The target is cold-shock protein.

Target sequence: MANGSVDFFNDTGGYGFISTEDADEDVFFHMEDIGGADLVEGTDIEFDIEQAPKGPRATNIVRA

Starting antibody Fv, with heavy (HC) and light (LC) chains each numbered sequentially: VH: EVKLEESGGGLVQPGGSMKLSCAASGFPFRKNGMDWVRQSPEKGLEWVAEIMYKSRGYATNYAESVKGRFTISRDDSRSVVYLQMNNLKPEDTGIYYCTGVEHMYWGQGTTLTVSS VL: DIVLTQSPASLAVSLGQRATISCRASESLKLGSIIYLNWFQQKAGQPPKFLIYAASKRGSGVPARFSGSGSGTDFSLIIHPVEEDDTAVYFCQQTVSDEDTFGGGTKLEIK

Modelled complex:
């Protein structure tokens, strides 16, 4: 499990990026994958990182 | 609001060249790979090319049908993606879309017609 | 290349009924824990619209009457109940490989 925080979140588009020291770049996520109520920039999360064809992607996302 | 706006399409003779542009705004352009996808009545939607972002070395990939003739590039300071198309063939005729954020966003397209 | 074969090429469905659109891949679209199969809706005169990702997850703002299913190589887009606004061509797409290929499309009409 990696740790990080929401760096960017597009509420209308339903996606964002996670800032983490556990990766060399920000990690993409879909809002549907956190199953969440309101999400704001700076929200602390735990997640797994998978290397997808288009870059790192977060899975198994839970709020910290 | 995410905006992708393609330009540069038109009529060109076989063997000619054309350069398309896609102006992007409303999302973190530098964090995203970008793609070109074309559409024709004969072939439907056909992925053409992708360019990754800086931390992925700006890596590029091309559909086999355009390799060696098309070059995708990007200007991160202007948030623009380009498609240089050389040695154009009638088969390249179609509407060209710029796409971003894992194909979640599409521009309105610009039409290329390759005809003598 | 991974080939995506959609069926049927077209279908007509009565208002309020179920539409089922099939997409078959020539090889698995799973890499790690993620299935790289998207669905798009394209209405006449418009660019494609992002609908479903990861085979079954709805994009933001997509109505619950759209659902996707499948794993491995066989996938379905299900629209239930079908509404007038659903008249469109539907495309599947894979992004597991370096080439992001599309299916041939399925035209849905409301009869």
């Amino acid at each position: 499990m990696a740790n990080g925080s929401v760096d960017f979140f597009n509420d209308t588009g339903g996606y964002g990026f996670i800032s983490t020291e556990d990766a060399d770049e920000d990690v993409f996520f879909h809002m549907e994958d956190i199953g969440g109520a309101d999400l704001v920039e700076g929200t602390d999360i735990e997640f797994d990182i998978e290397q997808a064809p288009k870059g790192p992607r977060a899975t198994n996302i839970v709020r910290a | 609001e995410v905006k992708l706006e393609e330009s540069g399409g038109g009529l060109v003779q076989p063997g000619g060249s054309m350069k398309l542009s896609c102006a992007a705004s409303g999302f973190p352009f530098r964090k995203n790979g970008m793609d070109w996808v074309r559409q024709s009545p004969e072939k439907g939607l056909e992925w053409v090319a992708e360019i990754m972002y800086k931390s992925r070395g700006y890596a590029t990939n091309y559909a086999e049908s355009v390799k060696g003739r098309f070059t995708i590039s990007r200007d991160d300071s202007r948030s623009v993606v380009y498609l240089q198309m050389n040695n154009l063939k009638p088969e390249d005729t179609g509407i060209y879309y710029c796409t971003g954020v894992e194909h979640m966003y599409w521009g309105q397209g610009t039409t290329l017609t390759v005809s003598s | 290349d991974i080939v995506l074969t959609q069926s049927p090429a077209s279908l007509a469905v009565s208002l309020g009924q179920r539409a089922t659109i099939s997409c078959r891949a020539s090889e698995s679209l799973k890499l790690g824990s993620i299935i790289y199969l998207n669905w798009f809706q394209q209405k006449a005169g418009q660019p494609p619209k992002f609908l479903i990702y990861a085979a079954s997850k709805r994009g933001s703002g997509v109505p619950a009457r759209f659902s996707g299913s499948g794993s491995g190589t066989d996938f379905s887009l299900i629209i239930h109940p079908v509404e007038e606004d659903d008249t469109a061509v539907y495309f599947c797409q894979q992004t597991v490989s370096d080439e992001d290929t599309f299916g041939g499309g399925t035209k849905l009409e409301i009869k």

The effect of each mutation is inferred from a predicted complex, so structures and outcomes alike are computed rather than measured.

## Trial 1

With LC Y53N and LC T95N, predicted binding is reduced relative to the starting design, which remains the running best. Framework residue LC Tyr53 originally lies against target His30 and Glu32, while LC Thr95 in CDR-L3 only grazes target Pro53. The mutant cannot be placed reliably on the target, so lost aromatic packing is only a possible explanation.

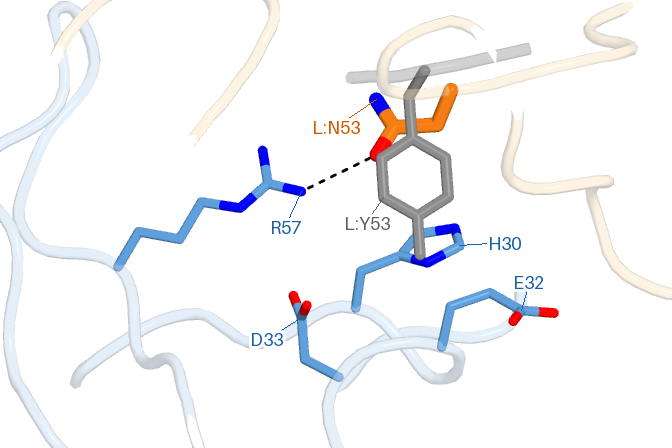
LC Y53N, with the old side chain in gray, the new in orange, and target His30, Glu32, Asp33 and Arg57 in blue. Throughout, dashed lines are the polar contacts of just the one model drawn; the text follows the consensus of the predictions, so the two can differ.

## Trial 2

The design carrying LC I34V and LC Y53V is expected to be a much weaker binder and is dropped. LC Ile34 in CDR-L1 rests on target strand residues Glu50, Arg57 and Thr59. Valine shortens this side chain and also removes the LC Tyr53 ring. Both patches may need the larger residues, although the mutant's contacts are too uncertain to describe.

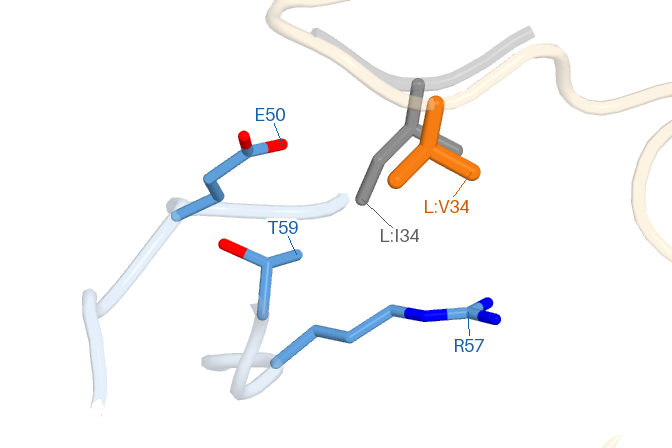
LC I34V with target Glu50, Arg57 and Thr59.

## Trial 3

HC K31T and LC Y36V are predicted to diminish binding sharply, and neither is kept. HC Lys31 in CDR-H1 forms salt bridges with target Asp7 and Asp26 and leans on Phe17. LC Tyr36 in CDR-L1 covers target Ala52 and Pro53. No dependable binding arrangement emerges for the mutant, but short, neutral side chains probably cannot replace the charge and the ring.

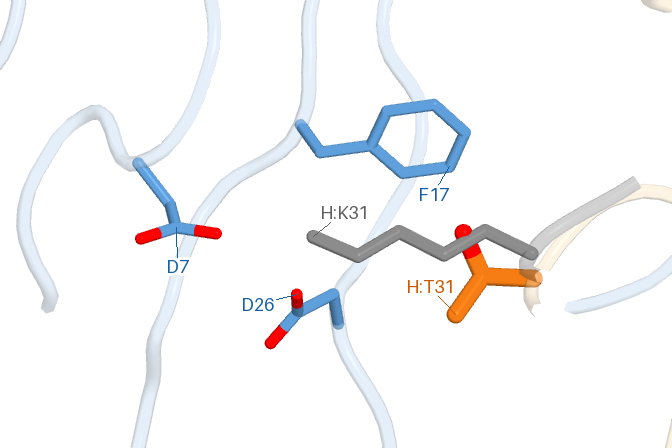
HC K31T with target Asp7, Phe17 and Asp26.

## Trial 4

With HC N32L and HC H103Q, the design is predicted to bind far more tightly and becomes the running best. In CDR-H1, HC Asn32 hardly reaches target Phe17, whereas leucine packs against both Phe17 and Phe28. In CDR-H3, HC residue 103 only brushes target Lys54 before and after, and HC Tyr105 loses its packing against target Tyr15. Covering exposed aromatic rings with a nonpolar side chain plausibly explains the gain, though the mutations are not tested separately.

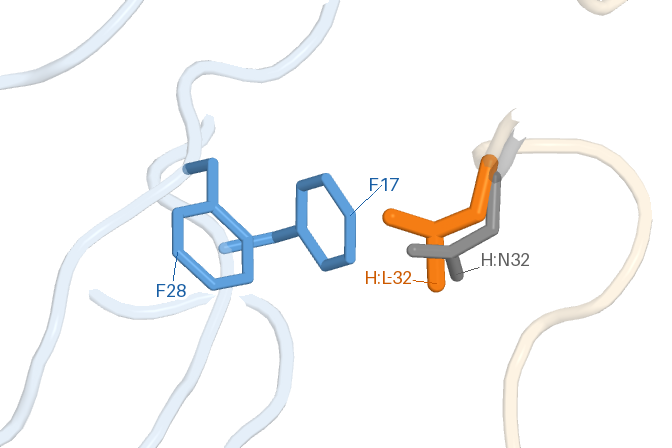
HC N32L with target Phe17 and Phe28.

## Trial 5

Adding HC E102M and LC D100E is predicted to boost binding, and both are carried forward. In CDR-H3, HC Met102 gives up glutamate's salt bridge to target Arg57 but still lies against Phe28 and Lys54. In CDR-L3, LC Glu100 preserves aspartate's salt bridge to target Lys54. Methionine may suit the aromatic surface better, or the longer acid may reach the lysine more easily, but no new contact accounts for the gain.

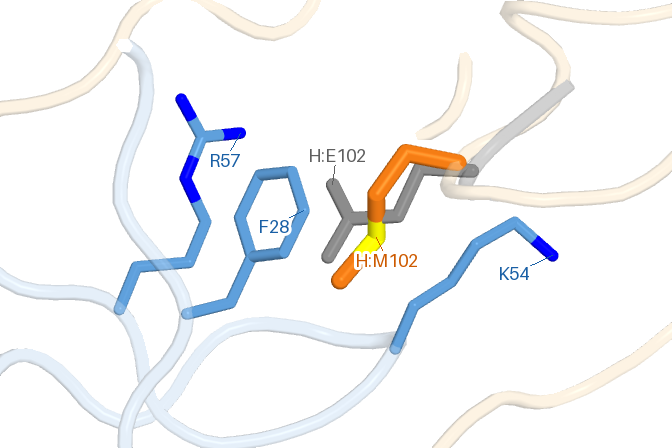
HC E102M with target Phe28, Lys54 and Arg57.

## Trial 6

With HC M52L, HC S55A, HC Y105S and LC Y36F, predicted binding is improved, and all four enter the running best. In CDR-H2, HC Ala55 settles against target Glu25, which serine only grazes, while HC Leu52 has less contact with target Lys54 than methionine does. HC Ser105 lacks the tyrosine's marginal contacts. LC Phe36 still covers target Ala52 and Pro53, suggesting that the hydroxyl is dispensable.

Elsewhere, LC Tyr53 gains packing against target Asp33, while HC Arg56, HC Met104 and LC Ser60 lose theirs against target Gly55, Tyr15 and Gly13, respectively. These mixed changes single out no cause.

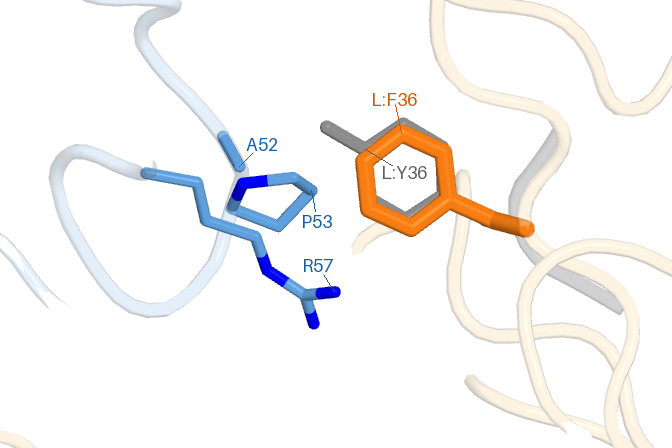
LC Y36F with target Ala52, Pro53 and Arg57.

## Trial 7

The HC Y53K and LC L31H variant is predicted to bind far more weakly and is discarded. HC Tyr53 in CDR-H2 both packs against and hydrogen bonds to target Glu25, whereas lysine offers only a salt bridge. In CDR-L1, LC Leu31 sits on target Pro53, but histidine merely skims Gln51. The new charge pair apparently does not offset the lost packing.

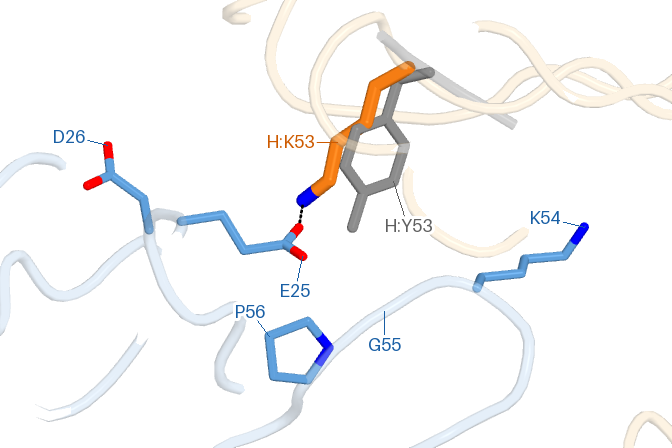
HC Y53K with target Glu25, Asp26, Lys54, Gly55 and Pro56.

## Trial 8

With LC S60Q and LC E100R, predicted binding is greatly reduced, so the running best stands. LC Ser60 in CDR-L2 hydrogen bonds to the backbone of target Asp11 and Thr12. Glutamine retains the Asp11 bond and lies across Gly13 and Gly14. LC Arg100 replaces the salt bridge to target Lys54 with a positive charge beside that lysine. Repulsion is a likely contributor, and LC Ser33 also loses its backbone hydrogen bond with target Glu50.

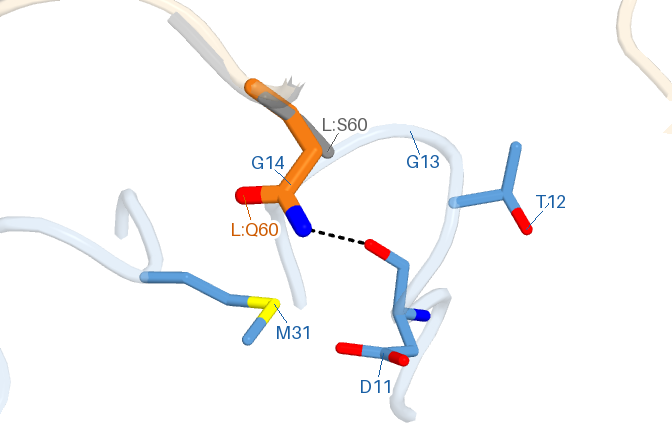
LC S60Q with target Asp11, Thr12, Gly13, Gly14 and Met31.

## Trial 9

HC L52V, HC R56M, HC M102E and LC S33H are together predicted to diminish binding substantially and are not retained. In CDR-H2, HC Val52 makes no lasting contact, and HC Met56 trades arginine's salt bridge to target Glu25 for packing against Lys54 and Gly55. In CDR-L1, LC His33 touches target Glu50 without serine's hydrogen bonds. HC Glu102 restores the bridge to target Arg57, but the polar contacts lost elsewhere may matter more.

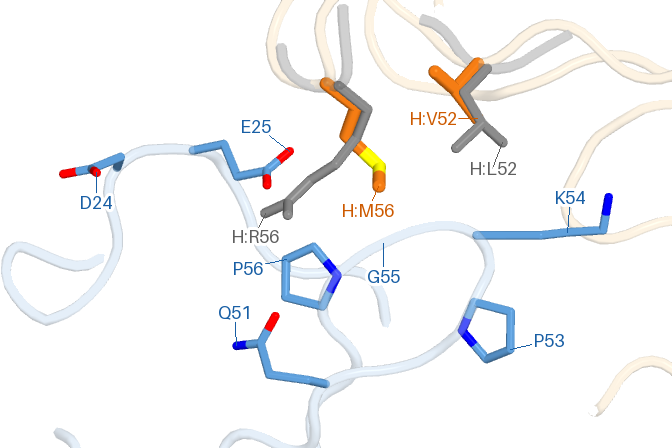
HC R56M and HC L52V with target residues including Glu25, Pro53, Lys54 and Gly55.

## Trial 10

LC L31Y with LC Y53T is expected to give a much weaker binder, and the pair is set aside. LC Tyr31 keeps leucine's contact with target Pro53 and adds Ala52. LC Thr53 still meets target His30, but loses the tyrosine's packing against Glu32 and Asp33 and its hydrogen bond to Asp33. A small residue probably cannot span this edge of the target helix, consistent with trials 1 and 2.

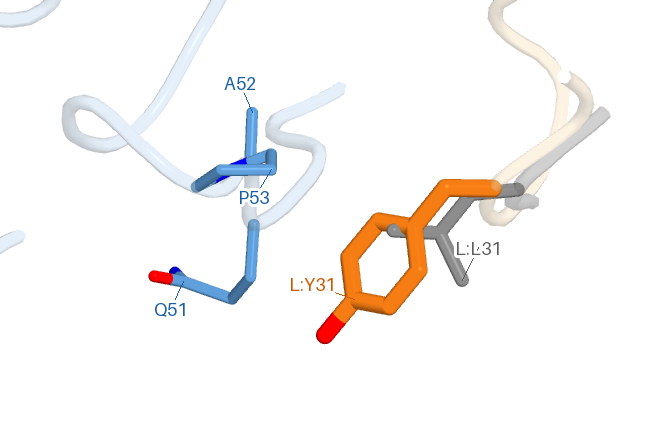
LC L31Y with target Gln51, Ala52 and Pro53.

## Trial 11

With HC M102N, LC F36R, LC V96D and LC E100Q, the design is predicted to bind much more weakly and is dropped. HC Asn102 keeps target Phe28 but loses Lys54, and neutral LC Gln100 forfeits the salt bridge to that lysine. LC Arg36 retains the Ala52 and Pro53 contacts and adds a bridge to target Glu50. LC Asp96 in CDR-L3 loses valine's faint contact with target Pro53. The losses around target Lys54 may outweigh the added bridge.

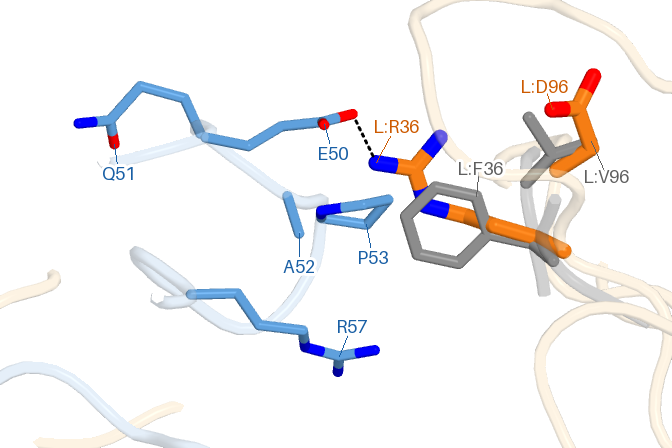
LC F36R and LC V96D with target Glu50, Gln51, Ala52, Pro53 and Arg57.

## Trial 12

After HC P28R, HC R56S, LC V96N and LC E100D, predicted binding is sharply reduced, and none is kept. HC Pro28 in CDR-H1 rests on target Phe8 and Phe17; arginine keeps Phe8 and pairs with Asp7 but leaves Phe17. HC Ser56 loses the bridge to target Glu25. LC Asn96 still grazes target Pro53, and LC Asp100 still pairs with target Lys54. The HC losses seem the likelier cause, although the LC Ser33 backbone bond with target Glu50 also disappears.

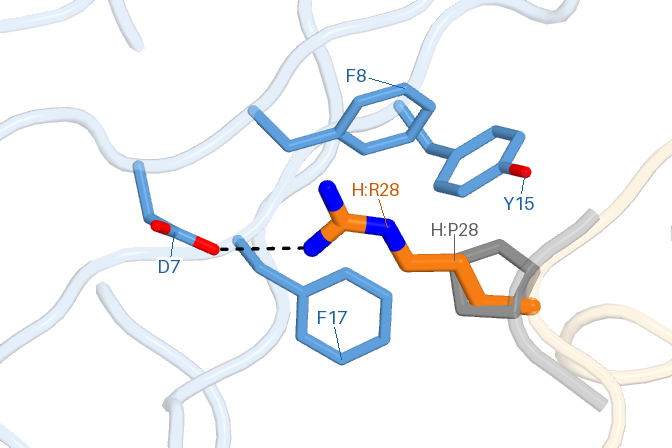
HC P28R with target Asp7, Phe8, Tyr15 and Phe17.

## Trial 13

HC Y53N and HC Q103G are predicted to diminish binding, leaving the running best as it is. HC Asn53 maintains a hydrogen bond to target Glu25 but lacks the ring's packing. HC Gln103 lies against target Lys54 in the running best, and glycine removes that contact. The smaller residues probably bury less surface, despite new packing of HC Leu52 and Arg56 against target Lys54 and Gly55, respectively.

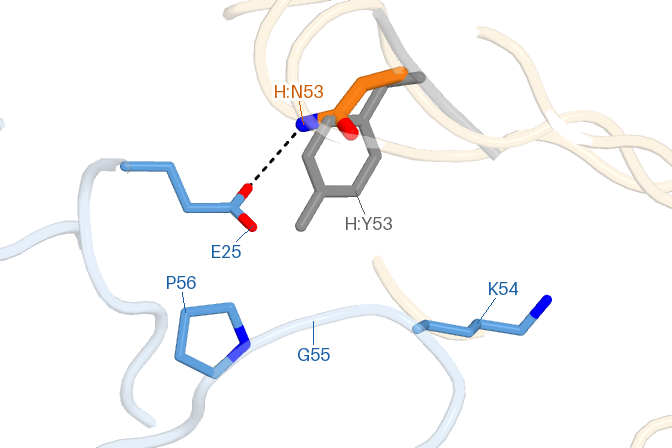
HC Y53N with target Glu25, Lys54, Gly55 and Pro56.

## Trial 14

The variant with HC L52F and LC F36Y is expected to be a weaker binder and is not adopted. HC Phe52 packs against target Pro53 and Lys54, which leucine scarcely reaches, and the restored LC Tyr36 covers target Ala52 and Pro53 as phenylalanine does. These contacts do not explain the result, although its direction agrees with trial 6.

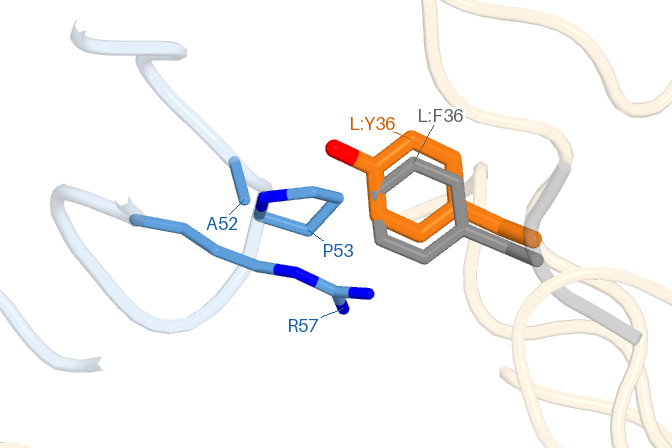
LC F36Y with target Ala52, Pro53 and Arg57.

## Trial 15

With HC Y53R and LC S60K, predicted binding is greatly reduced, and both are discarded. HC Arg53 packs against target Glu25, forms a salt bridge with it and hydrogen bonds to the Asp26 backbone. LC Lys60 adds a bridge to target Asp11 and contact with Gly14, but loses serine's bond to the Thr12 backbone. HC Ala55 also loses its packing against target Glu25. The cost of desolvating and ordering long, charged side chains may exceed what the bridges return.

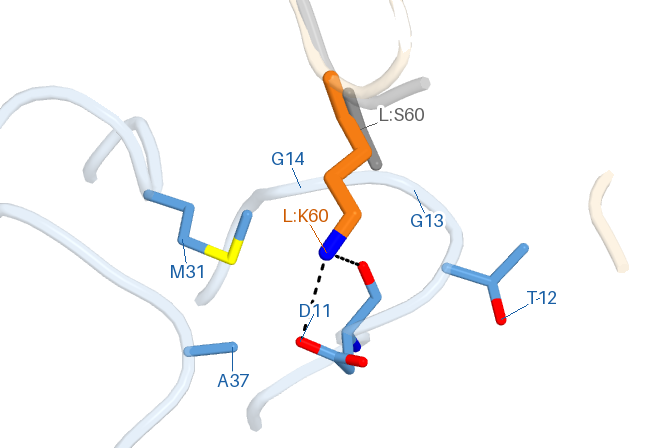
LC S60K with target residues including Asp11, Thr12, Gly13 and Gly14.

## Trial 16

The design bearing HC Y53I and LC S60R is predicted to bind more weakly and does not replace the running best. HC Ile53 loses the hydrogen bond to target Glu25 and most contact with it. LC Arg60 forms salt bridges with target Asp11 and Glu32 and stretches over Thr12, Gly13 and Gly14, keeping the backbone bond to Asp11 but not Thr12. The added contacts apparently do not replace those of tyrosine and serine.

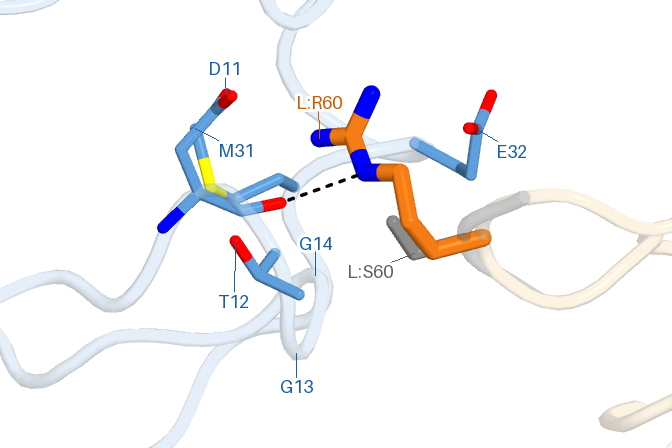
LC S60R with target residues including Asp11, Thr12, Gly13, Gly14 and Glu32.

## Overall best design

The overall best is the design from trial 6, which is predicted to bind far more tightly than the start and has a confidently modelled interface. It carries HC N32L, M52L, S55A, E102M, H103Q and Y105S, with LC Y36F and D100E.

Final sequence: VH: EVKLEESGGGLVQPGGSMKLSCAASGFPFRKLGMDWVRQSPEKGLEWVAEILYKARGYATNYAESVKGRFTISRDDSRSVVYLQMNNLKPEDTGIYYCTGVMQMSWGQGTTLTVSS VL: DIVLTQSPASLAVSLGQRATISCRASESLKLGSIIFLNWFQQKAGQPPKFLIYAASKRGSGVPARFSGSGSGTDFSLIIHPVEEDDTAVYFCQQTVSDEETFGGGTKLEIK

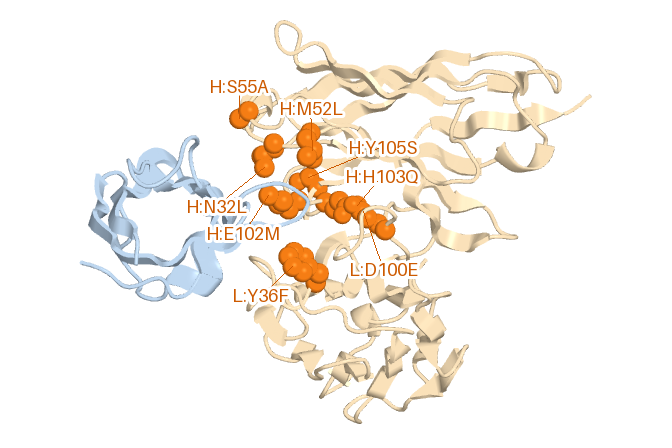
The final complex, with the target in pale blue, the binder in pale orange and side chains that differ from the start as orange spheres.

## What the predictions favor

Because every trial combines mutations, preferences at single positions are inferences. The predictions favor nonpolar side chains over the target's aromatic strand residues Phe8, Phe17 and Phe28, supplied by HC Pro28, Leu32 and Met102. They also favor enclosing the target loop from Ala52 to Lys54, with LC Leu31 and Phe36 against its proline and the acids HC Asp35, HC Glu50 and LC Glu100 around its lysine.

The target's acidic sites appear best served by polar contacts combined with packing. HC Lys31 pairs with target Asp7 and Asp26, and HC Tyr53, Ala55 and Arg56 surround target Glu25. LC Ser33 and Ile34 meet target Glu50, while LC Tyr53 and Lys57 engage the target helix at Asp33. Small, polar LC Ser60 suits the target backbone at Asp11 and Thr12.

The predictions disfavor designs that replace Tyr53 in either HC or LC, remove the charge of HC Lys31 or Arg56, put a neutral or positive residue at LC 100, or lengthen LC Ser60. They favor preserving close packing and existing hydrogen bonds over trading them for extra salt bridges.